Engineer: The target is A-type ATP synthase subunit E from Thermoplasmata.

Target sequence: MSLDKLVAQIEEDANREIDRIIGEAKAEVEKKIKEAEKEAKKEGSLLLQRAEREFENLRRSELSRVQHEVRMDVLKKKEEIINECFSKAMERFRKLSGKEYVGFVKPLVEKSIKEVGKNCVILPSREEDKRLAKELGLSVSDEMVKATGGVVVKSKDGRVTIDNTFEGMLKRMESEIRERVGGLLFMEM

Starting minibinder: MKKKKKKEAKKELKKIIKPYLKNIKEAFKYFQREFDELEDSDGDSDEVKEKYKKLAKSFFKKLEAGEPALEKIAFYMLMREFMKYAQ

Co-folded model of the target and the binder:
């Protein structure tokens, strides 16, 4: 056996050991790189999921705001229609005259007589009111009221005043009448 | 005589009001149905918002088309309510 063969074997064994050490180091580095890549992809996926969820929440919030605005616009339009109805109705009441006007006002005066007695004073808004008061045997004040129509009834001692003008009646019953008118026009609220 | 006039006024009110109420009720039913359908839609945010606004405009236009009749309805309704007060 030659010395040359023994030396070659020793060198071969050393080279294998060096190759093994380098191979293990490369494998370890490659494993750590793959683990880092996997975690980075996972973190990016989670960030994307958060961004998508936040965008969807903003979308829902914006649509809810628009839905609310439209609902409020519809409610505002309903109120505008009801207000216009009252305004047009009062214009129509202003145009009442003669028998139609008296037929409307007379029951109001008769109700007031039941409350304060026939010994009362009528404050007229129109000439027809003066004639109606005379027909009912009631005193008529020289003082006239500013109103679309109807009368004010005062007890003789001045302690009780009943405002039976169209404006006074509407104001006293406004919320109840608005509810009934709205219900009739728009069905249900 | 009061009872007879009240009954005749109620009949006249029904006769005048009924066709106009039908049209208004149909417009509100249409609006509610279309509004609910938009609430359930999954479309693009800007597209859906524009559809809500178009629906509101269309609805208001339908209500305006009925407005010429509202004067008569309002007068008879208010007259009826005032006459209830007188009783």
């Amino acid at each position: 056996m030659s010395l040359d063969k023994l030396v070659a074997q020793i060198e071969e064994d050393a080279n294998r050991e060096i190759d093994r050490i380098i191979g293990e180091a490369k494998a370890e580095v490659e494993k750590k790189i793959k683990e880092a890549e996997k975690e980075a992809k996972k973190e990016g996926s989670l960030l994307l999921q958060r961004a998508e969820r936040e965008f969807e929440n903003l979308r829902r919030s914006e649509l809810s705001r628009v839905q609310h605005e439209v609902r409020m616009d519809v409610l505002k339009k309903k109120e505008e229609i009801i207000n216009e109805c009252f305004s047009k109705a009062m214009e129509r009441f202003r145009k009442l005259s003669g028998k139609e006007y008296v037929g409307f006002v007379k029951p109001l005066v008769e109700k007031s007589i039941k409350e304060v007695g026939k010994n009362c004073v009528i404050l007229p808004s129109r000439e027809e009111d003066k004639r109606l008061a005379k027909e009912l045997g009631l005193s008529v004040s020289d003082e006239m009221v500013k109103a679309t129509g109807g009368v004010v009834v005062k007890s003789k001692d001045g302690r009780v005043t009943i405002d039976n003008t169209f404006e006074g009646m509407l104001k006293r019953m406004e919320s109840e009448i608005r509810e009934r008118v709205g219900g009739l026009l728009f069905m249900e609220m | 005589m009061k009872k007879k006039k009240k009954k005749e006024a109620k009949k006249e009110l029904k006769k005048i009001i009924k066709p106009y109420l039908k049209n208004i009720k149909e417009a509100f039913k249409y609006f509610q149905r279309e509004f609910d359908e938009l609430e359930d839609s999954d479309g693009d945010s800007d597209e859906v918002k524009e559809k809500y606004k178009k629906l509101a405009k269309s609805f208001f236009k339908k209500l305006e088309a009925g407005e010429p009749a509202l004067e008569k309805i309002a007068f008879y309704m208010l007259m009826r309510e005032f006459m209830k007060y007188a009783q």

Analyst: All structures and binding effects here are computed predictions, with no experimental test behind them.

Engineer: What does Ala86→Asn do in the binder's second helix?

Analyst: Predicted affinity falls sharply. Ala86 rests against the target's Pro107 and Leu108, and with asparagine the complex has no reliable modelled arrangement. A larger, polar group probably fits poorly on that nonpolar patch. The starting design remains the incumbent.

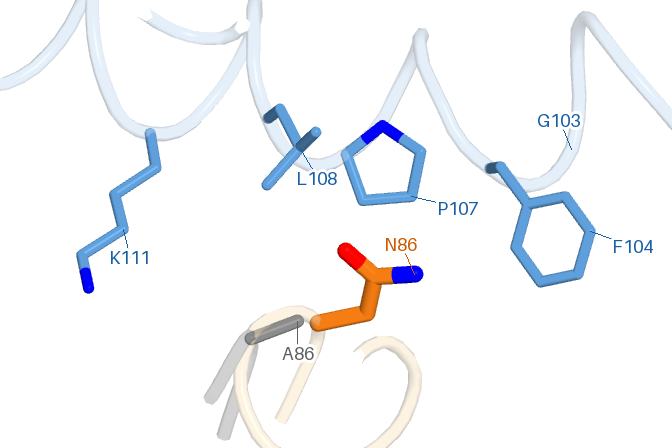
Ala86→Asn near the target's Pro107 and Leu108, with the old side chain gray, the new one orange and target residues blue. Dashes in these pictures mark polar contacts in a single prediction; some don't hold up in repeat predictions, and the text doesn't count them.

Engineer: And Phe82→Val, a turn earlier?

Analyst: The modelled interaction gets weaker, so phenylalanine stays. Its ring sits among the target's Phe93, Phe104, Met169, Leu170 and Met173. Valine is probably too short to fill that hydrophobic pocket, though the variant's placement is too uncertain to confirm this.

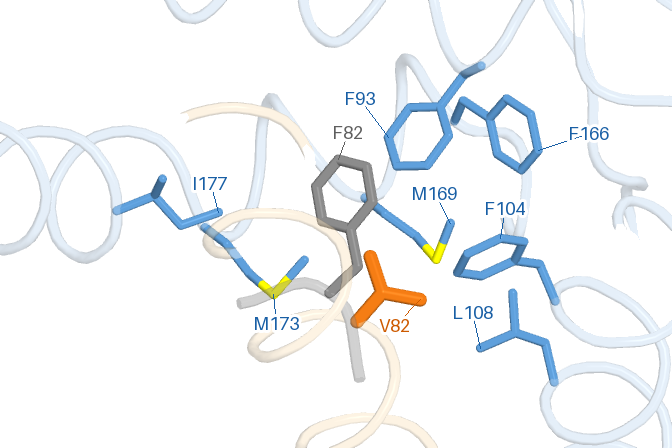
Phe82→Val among the target's Phe93, Phe104, Met169 and Met173.

Engineer: What about Phe35→His in the first helix?

Analyst: That is predicted to be very damaging and is dropped. Phe35 lies against the target's Gln67, Val70 and Arg71. Histidine yields no dependable docking, which suggests that a smaller, more polar ring cannot replace this hydrophobic cover.

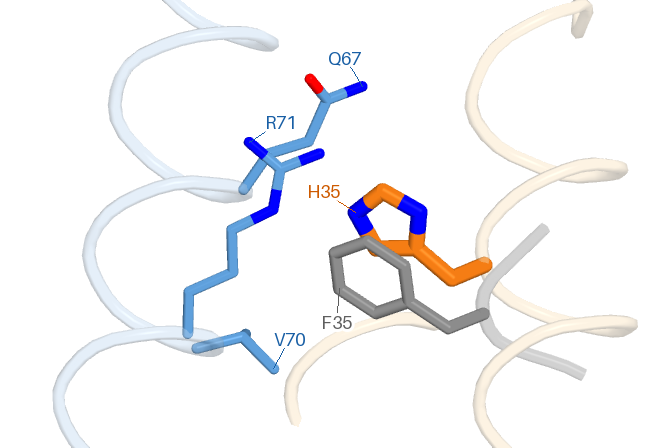
Phe35→His beside the target's Gln67, Val70 and Arg71.

Engineer: How does Phe28→His fare on the same helix?

Analyst: Predicted affinity rises, and this variant becomes the incumbent. Phe28 leans on the target's Lys78 and Phe186, whereas histidine hydrogen-bonds to Lys78. The binder's Tyr52 also picks up target Val70, while its Ile24 leaves target Leu185. A ring that can accept a hydrogen bond plausibly suits the neighboring lysine.

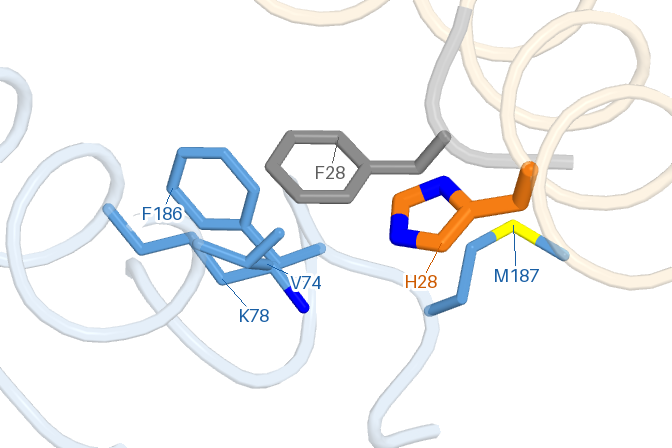
Phe28→His with the target's Val74, Lys78, Phe186 and Met187.

Engineer: What happens with Leu63→Gln in the second helix?

Analyst: It is predicted to destabilize the complex severely, so leucine is kept. The binder's Leu63 touches the target's Ile81 and Phe186, and glutamine leaves the docking unresolved. Burying an amide against those nonpolar side chains is a likely cost.

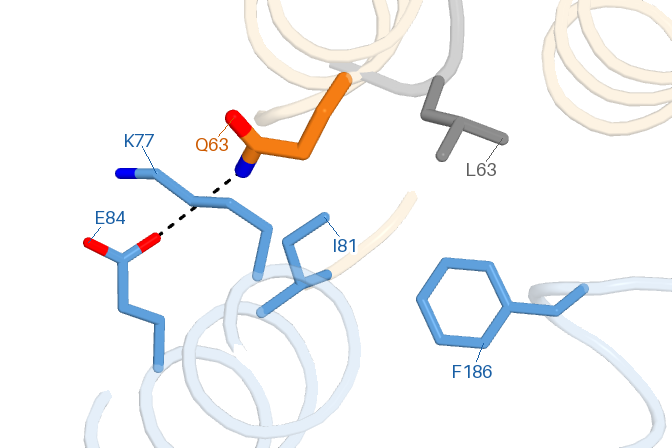
Leu63→Gln near the target's Ile81 and Phe186.

Engineer: Back at binder position 35, what about Phe35→Thr?

Analyst: The modelled interaction gets much weaker, and the incumbent stands. Threonine makes no consistent contact where phenylalanine covers the target's Gln67, Val70 and Arg71. The binder's His28 also loses its hydrogen bond to target Lys78. Together with histidine, this points to a need for a large hydrophobic side chain.

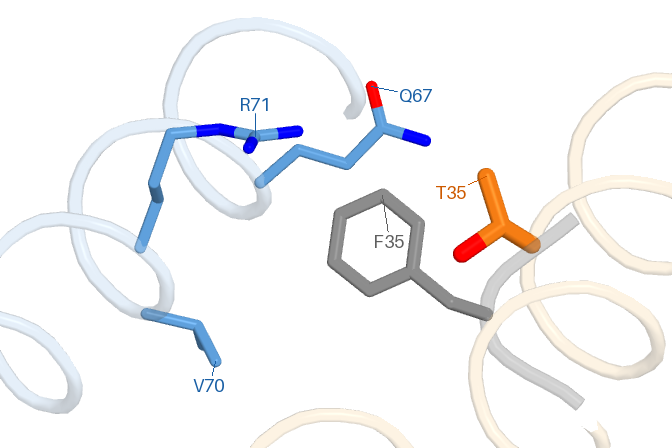
Phe35→Thr opposite the target's Gln67, Val70 and Arg71.

Engineer: And Phe75→Asp, in the second helix?

Analyst: Predicted affinity falls, so the swap is set aside. Aspartate forms a salt bridge with the target's Arg92 but gives up the ring's packing against Ala89, Arg92 and Phe93. Nearby, the binder's Phe82 loses target Met173. The charge pair apparently cannot repay the lost hydrophobic contact.

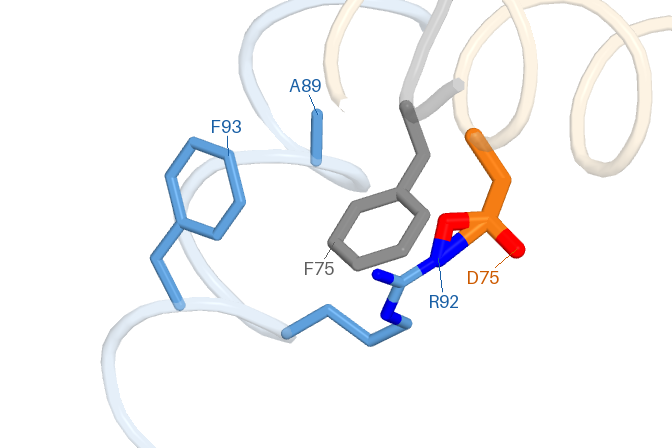
Phe75→Asp with the target's Ala89, Arg92 and Phe93.

Engineer: What does Phe60→Tyr do?

Analyst: It is predicted to be tolerated, with no clear gain, and is not adopted. This second-helix ring lies on the target's Asp73, Val74 and Lys77. Tyrosine keeps the packing on Val74 and Lys77 and hydrogen-bonds to the backbone of Asp73 and Val74. That bonding may merely offset the cost of taking its hydroxyl out of water.

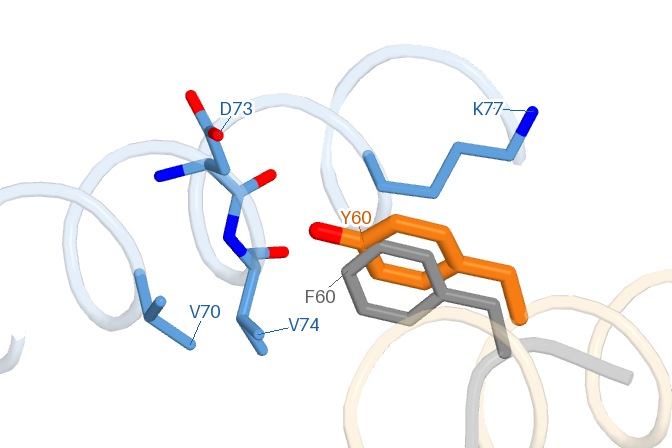
Phe60→Tyr against the target's Asp73, Val74 and Lys77.

Engineer: How about Leu21→Gln in the first helix?

Analyst: The modelled interaction gets stronger, and Gln21 joins His28 in the incumbent. Leucine only grazes the target's Leu184 and Leu185, while glutamine settles against Leu184. The binder's Ile24 gains target Met187 and its Glu81 gains target Met173, though its Leu70 loses target Leu185. A polar residue may suit this lightly covered position, but the contacts give no single clear cause.

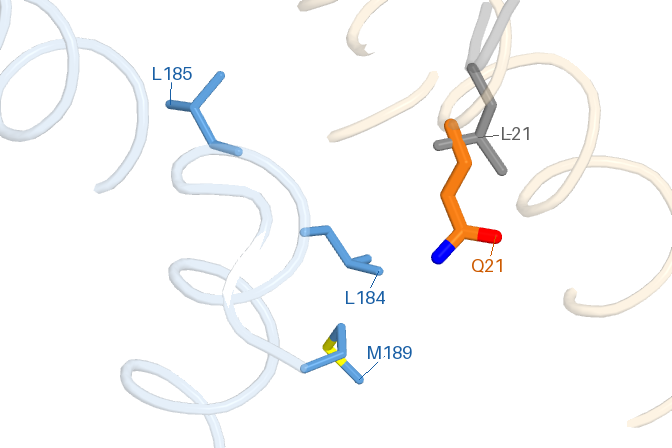
Leu21→Gln near the target's Leu184 and Leu185.

Engineer: What comes of Phe59→Tyr?

Analyst: Predicted affinity holds about level, and the incumbent is unchanged. Tyrosine keeps this second-helix position on the target's Val74 and adds packing and a hydrogen bond with Lys78. However, the binder's His28 loses its own bond to that lysine, so the variant seems to trade one partner for another.

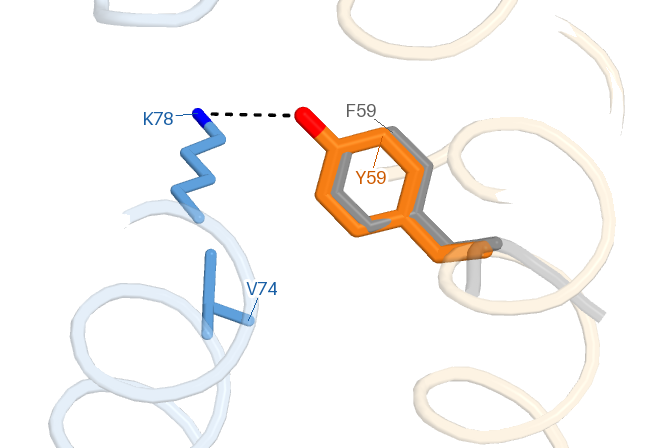
Phe59→Tyr beside the target's Val74 and Lys78.

Engineer: And Glu81→Phe, further along that helix?

Analyst: This one is predicted to destabilize the complex and is not kept. Glu81 touches the target's Met173 and Ile177 and forms a salt bridge with Arg180, despite lying near the like-charged Glu176. Phenylalanine packs against all of them but cannot pair with the arginine's charge, which probably matters more.

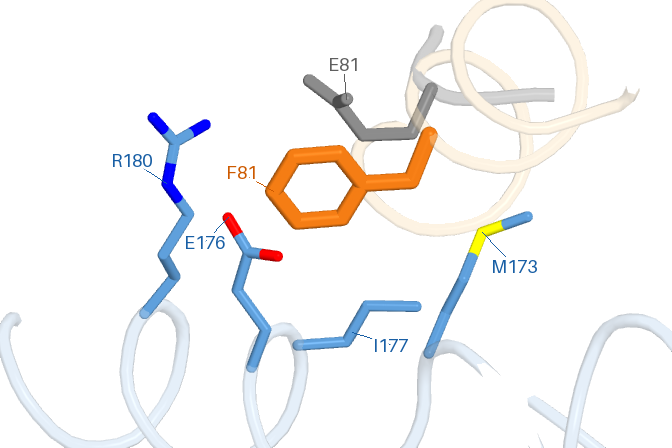
Glu81→Phe among the target's Met173, Glu176, Ile177 and Arg180.

Engineer: What about Phe31→Trp/Glu64→Asn/Ala74→Ser/Tyr85→Val together?

Analyst: The combination is predicted to be damaging, so the incumbent stays. In the first helix, Trp31 keeps target Val74 but loses Val70. In the second, Asn64 replaces a salt bridge to target Lys77 with a hydrogen bond. Ser74 packs on target Cys85, which alanine only brushes. Val85 retains tyrosine's contacts with target Leu108, Met169 and Met173, and the backbone hydrogen bond to Lys111. The lost packing and charge pair are plausible costs, but no swap can be singled out.

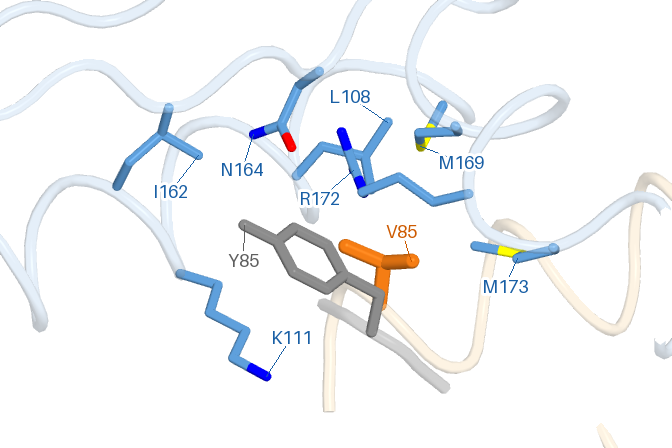
Tyr85→Val with the target's Leu108, Lys111, Met169 and Met173.

Engineer: Does Phe60→Tyr behave differently now that the binder has Gln21?

Analyst: The modelled interaction is again about as strong as the incumbent's, and phenylalanine stays. Tyrosine preserves the packing on the target's Asp73, Val74 and Lys77 and bonds to the backbone as before. The site seems to accept either ring.

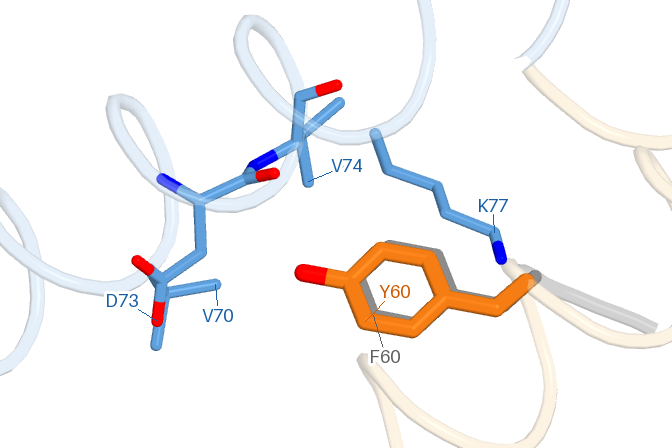
Phe60→Tyr near the target's Val70, Asp73, Val74 and Lys77.

Engineer: What does Ala86→Met do?

Analyst: Predicted affinity falls, and alanine is retained. Methionine keeps the target's Pro107 but trades Leu108 for Phe104, while the binder's Met83 loses its hold on Phe104. Since polar asparagine and nonpolar methionine both fare worse, small size appears to matter here.

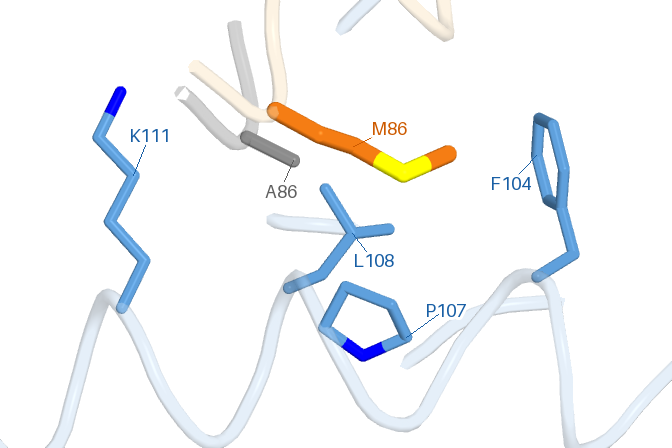
Ala86→Met beside the target's Phe104, Pro107 and Leu108.

Engineer: And Lys5→Met/Phe31→Met/Arg80→His/Phe82→Ala?

Analyst: The modelled interaction weakens drastically, and none of these is carried forward. In the incumbent, Lys5 skims the target's Glu100 and Gly103, Phe31 covers its Val70 and Val74, and Arg80 sits near its like-charged Arg180. Phe82 nestles among target Phe93, Phe166, Met169 and Met173. The variant has no trustworthy placement to compare. Emptying that pocket would fit the valine result, but the other swaps may contribute.

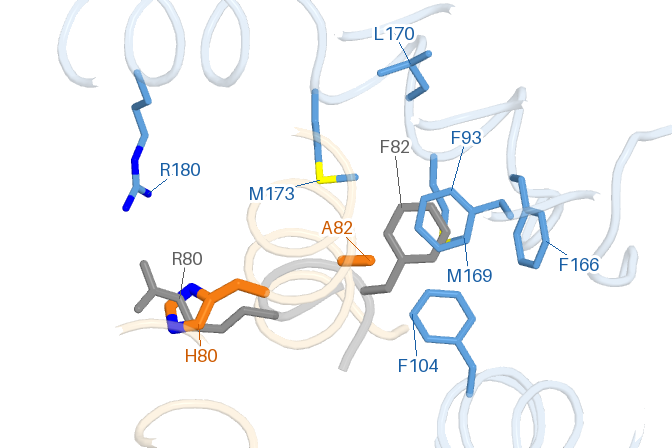
Phe82→Ala/Arg80→His with the target's Phe93, Phe166, Met169, Met173 and Arg180.

Engineer: How does Tyr76→Glu do in the second helix?

Analyst: It makes little difference to predicted affinity, so the incumbent stands. Tyr76 has only a glancing contact with the target's Arg92, and glutamate finds no lasting partner. An opposite charge nearby evidently does not guarantee a salt bridge.

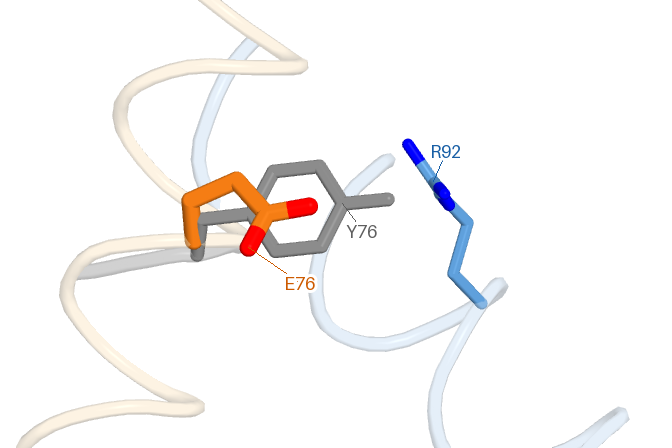
Tyr76→Glu near the target's Arg92.

Engineer: What about Lys5→Leu/Val48→Tyr/Glu67→Lys/Ala74→Val?

Analyst: That set is predicted to be advantageous and becomes the incumbent. Leu5, in the first helix, reaches the target's Phe104, where lysine hardly engages the target. In the second helix, Tyr48 keeps valine's contact with target Leu63 and adds a hydrogen bond to Arg59. Lys67 still touches target Ile81, adds Cys85 and forms a salt bridge with Glu84, which glutamate would repel. Val74 packs against target Cys85, Phe86, Ala89 and Val181, a patch alanine scarcely reaches. The binder's Leu78 and Glu81 do lose target Ile177. Better filling and charge matching probably help, but the credit belongs to the group.

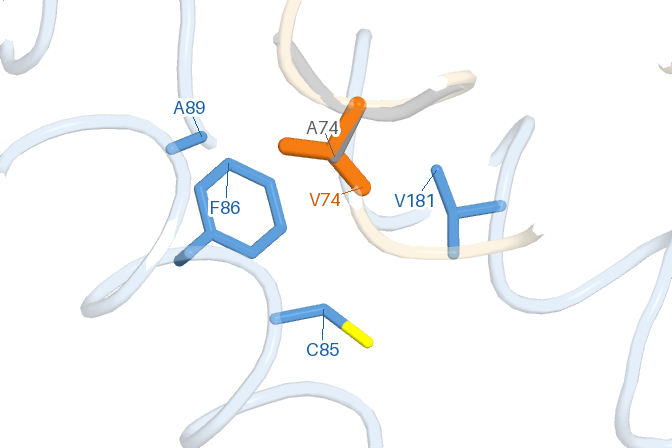
Ala74→Val among the target's Cys85, Phe86, Ala89 and Val181.

Engineer: And Ser45→Asp, early in the second helix?

Analyst: It is predicted to be tolerated without benefit, and serine stays. Ser45 touches and hydrogen-bonds to the target's Glu62, whereas aspartate, sharing that residue's charge, holds no stable contact. New salt bridges from binder Glu39 to target Arg71 and from binder Asp42 to target Arg59 may compensate.

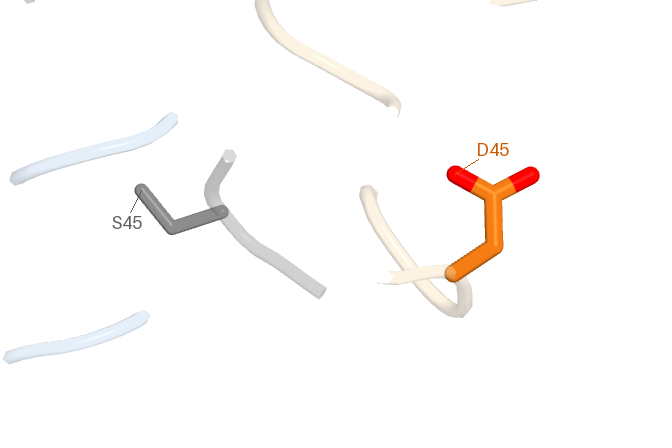
Ser45→Asp with the old binder overlaid on the new pose and no target residue close enough to draw.

Engineer: Which design comes out best overall?

Analyst: The one carrying Lys5→Leu/Leu21→Gln/Phe28→His/Val48→Tyr/Glu67→Lys/Ala74→Val. Its predicted affinity is far above the starting design's, and its interface is modelled with confidence.

Final sequence: MKKKLKKEAKKELKKIIKPYQKNIKEAHKYFQREFDELEDSDGDSDEYKEKYKKLAKSFFKKLEAGKPALEKIVFYMLMREFMKYAQ

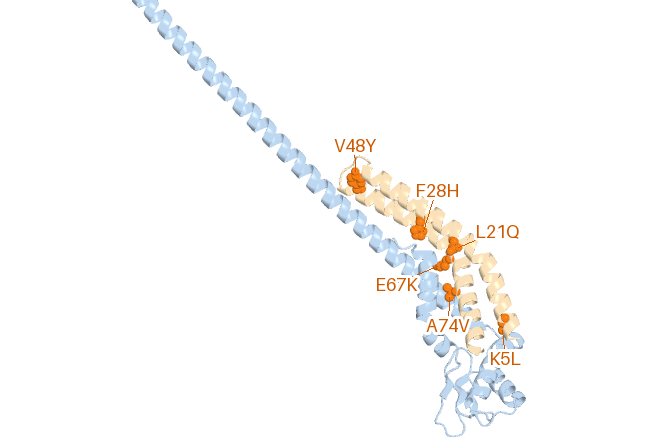
The whole final complex, with the target pale blue, the binder pale orange and side chains that differ from the start as orange spheres.

Engineer: So what does this target want from a binder?

Analyst: The predictions favor hydrophobic anchors on both binder helices. They favor phenylalanine at 35 over target Val70, leucine at 63 against target Ile81, and phenylalanine at 75 and 82 around target Phe93. Position 86 does best with small alanine against target Pro107 and Leu108, while 59 and 60 accept phenylalanine or tyrosine.

Around those anchors, they favor histidine at 28 for target Lys78, glutamate at 81 for target Arg180, and glutamine at 21 beside target Leu184. Leucine at 5, tyrosine at 48, lysine at 67 and valine at 74 are supported only as a set.

The changes to avoid, on these predictions, are shrinking the anchors or making them polar, enlarging position 86, and giving up the salt bridge at 81 for more packing. A new hydrogen bond or charge pair is not expected to help when it displaces an existing partner or sacrifices a hydrophobic anchor.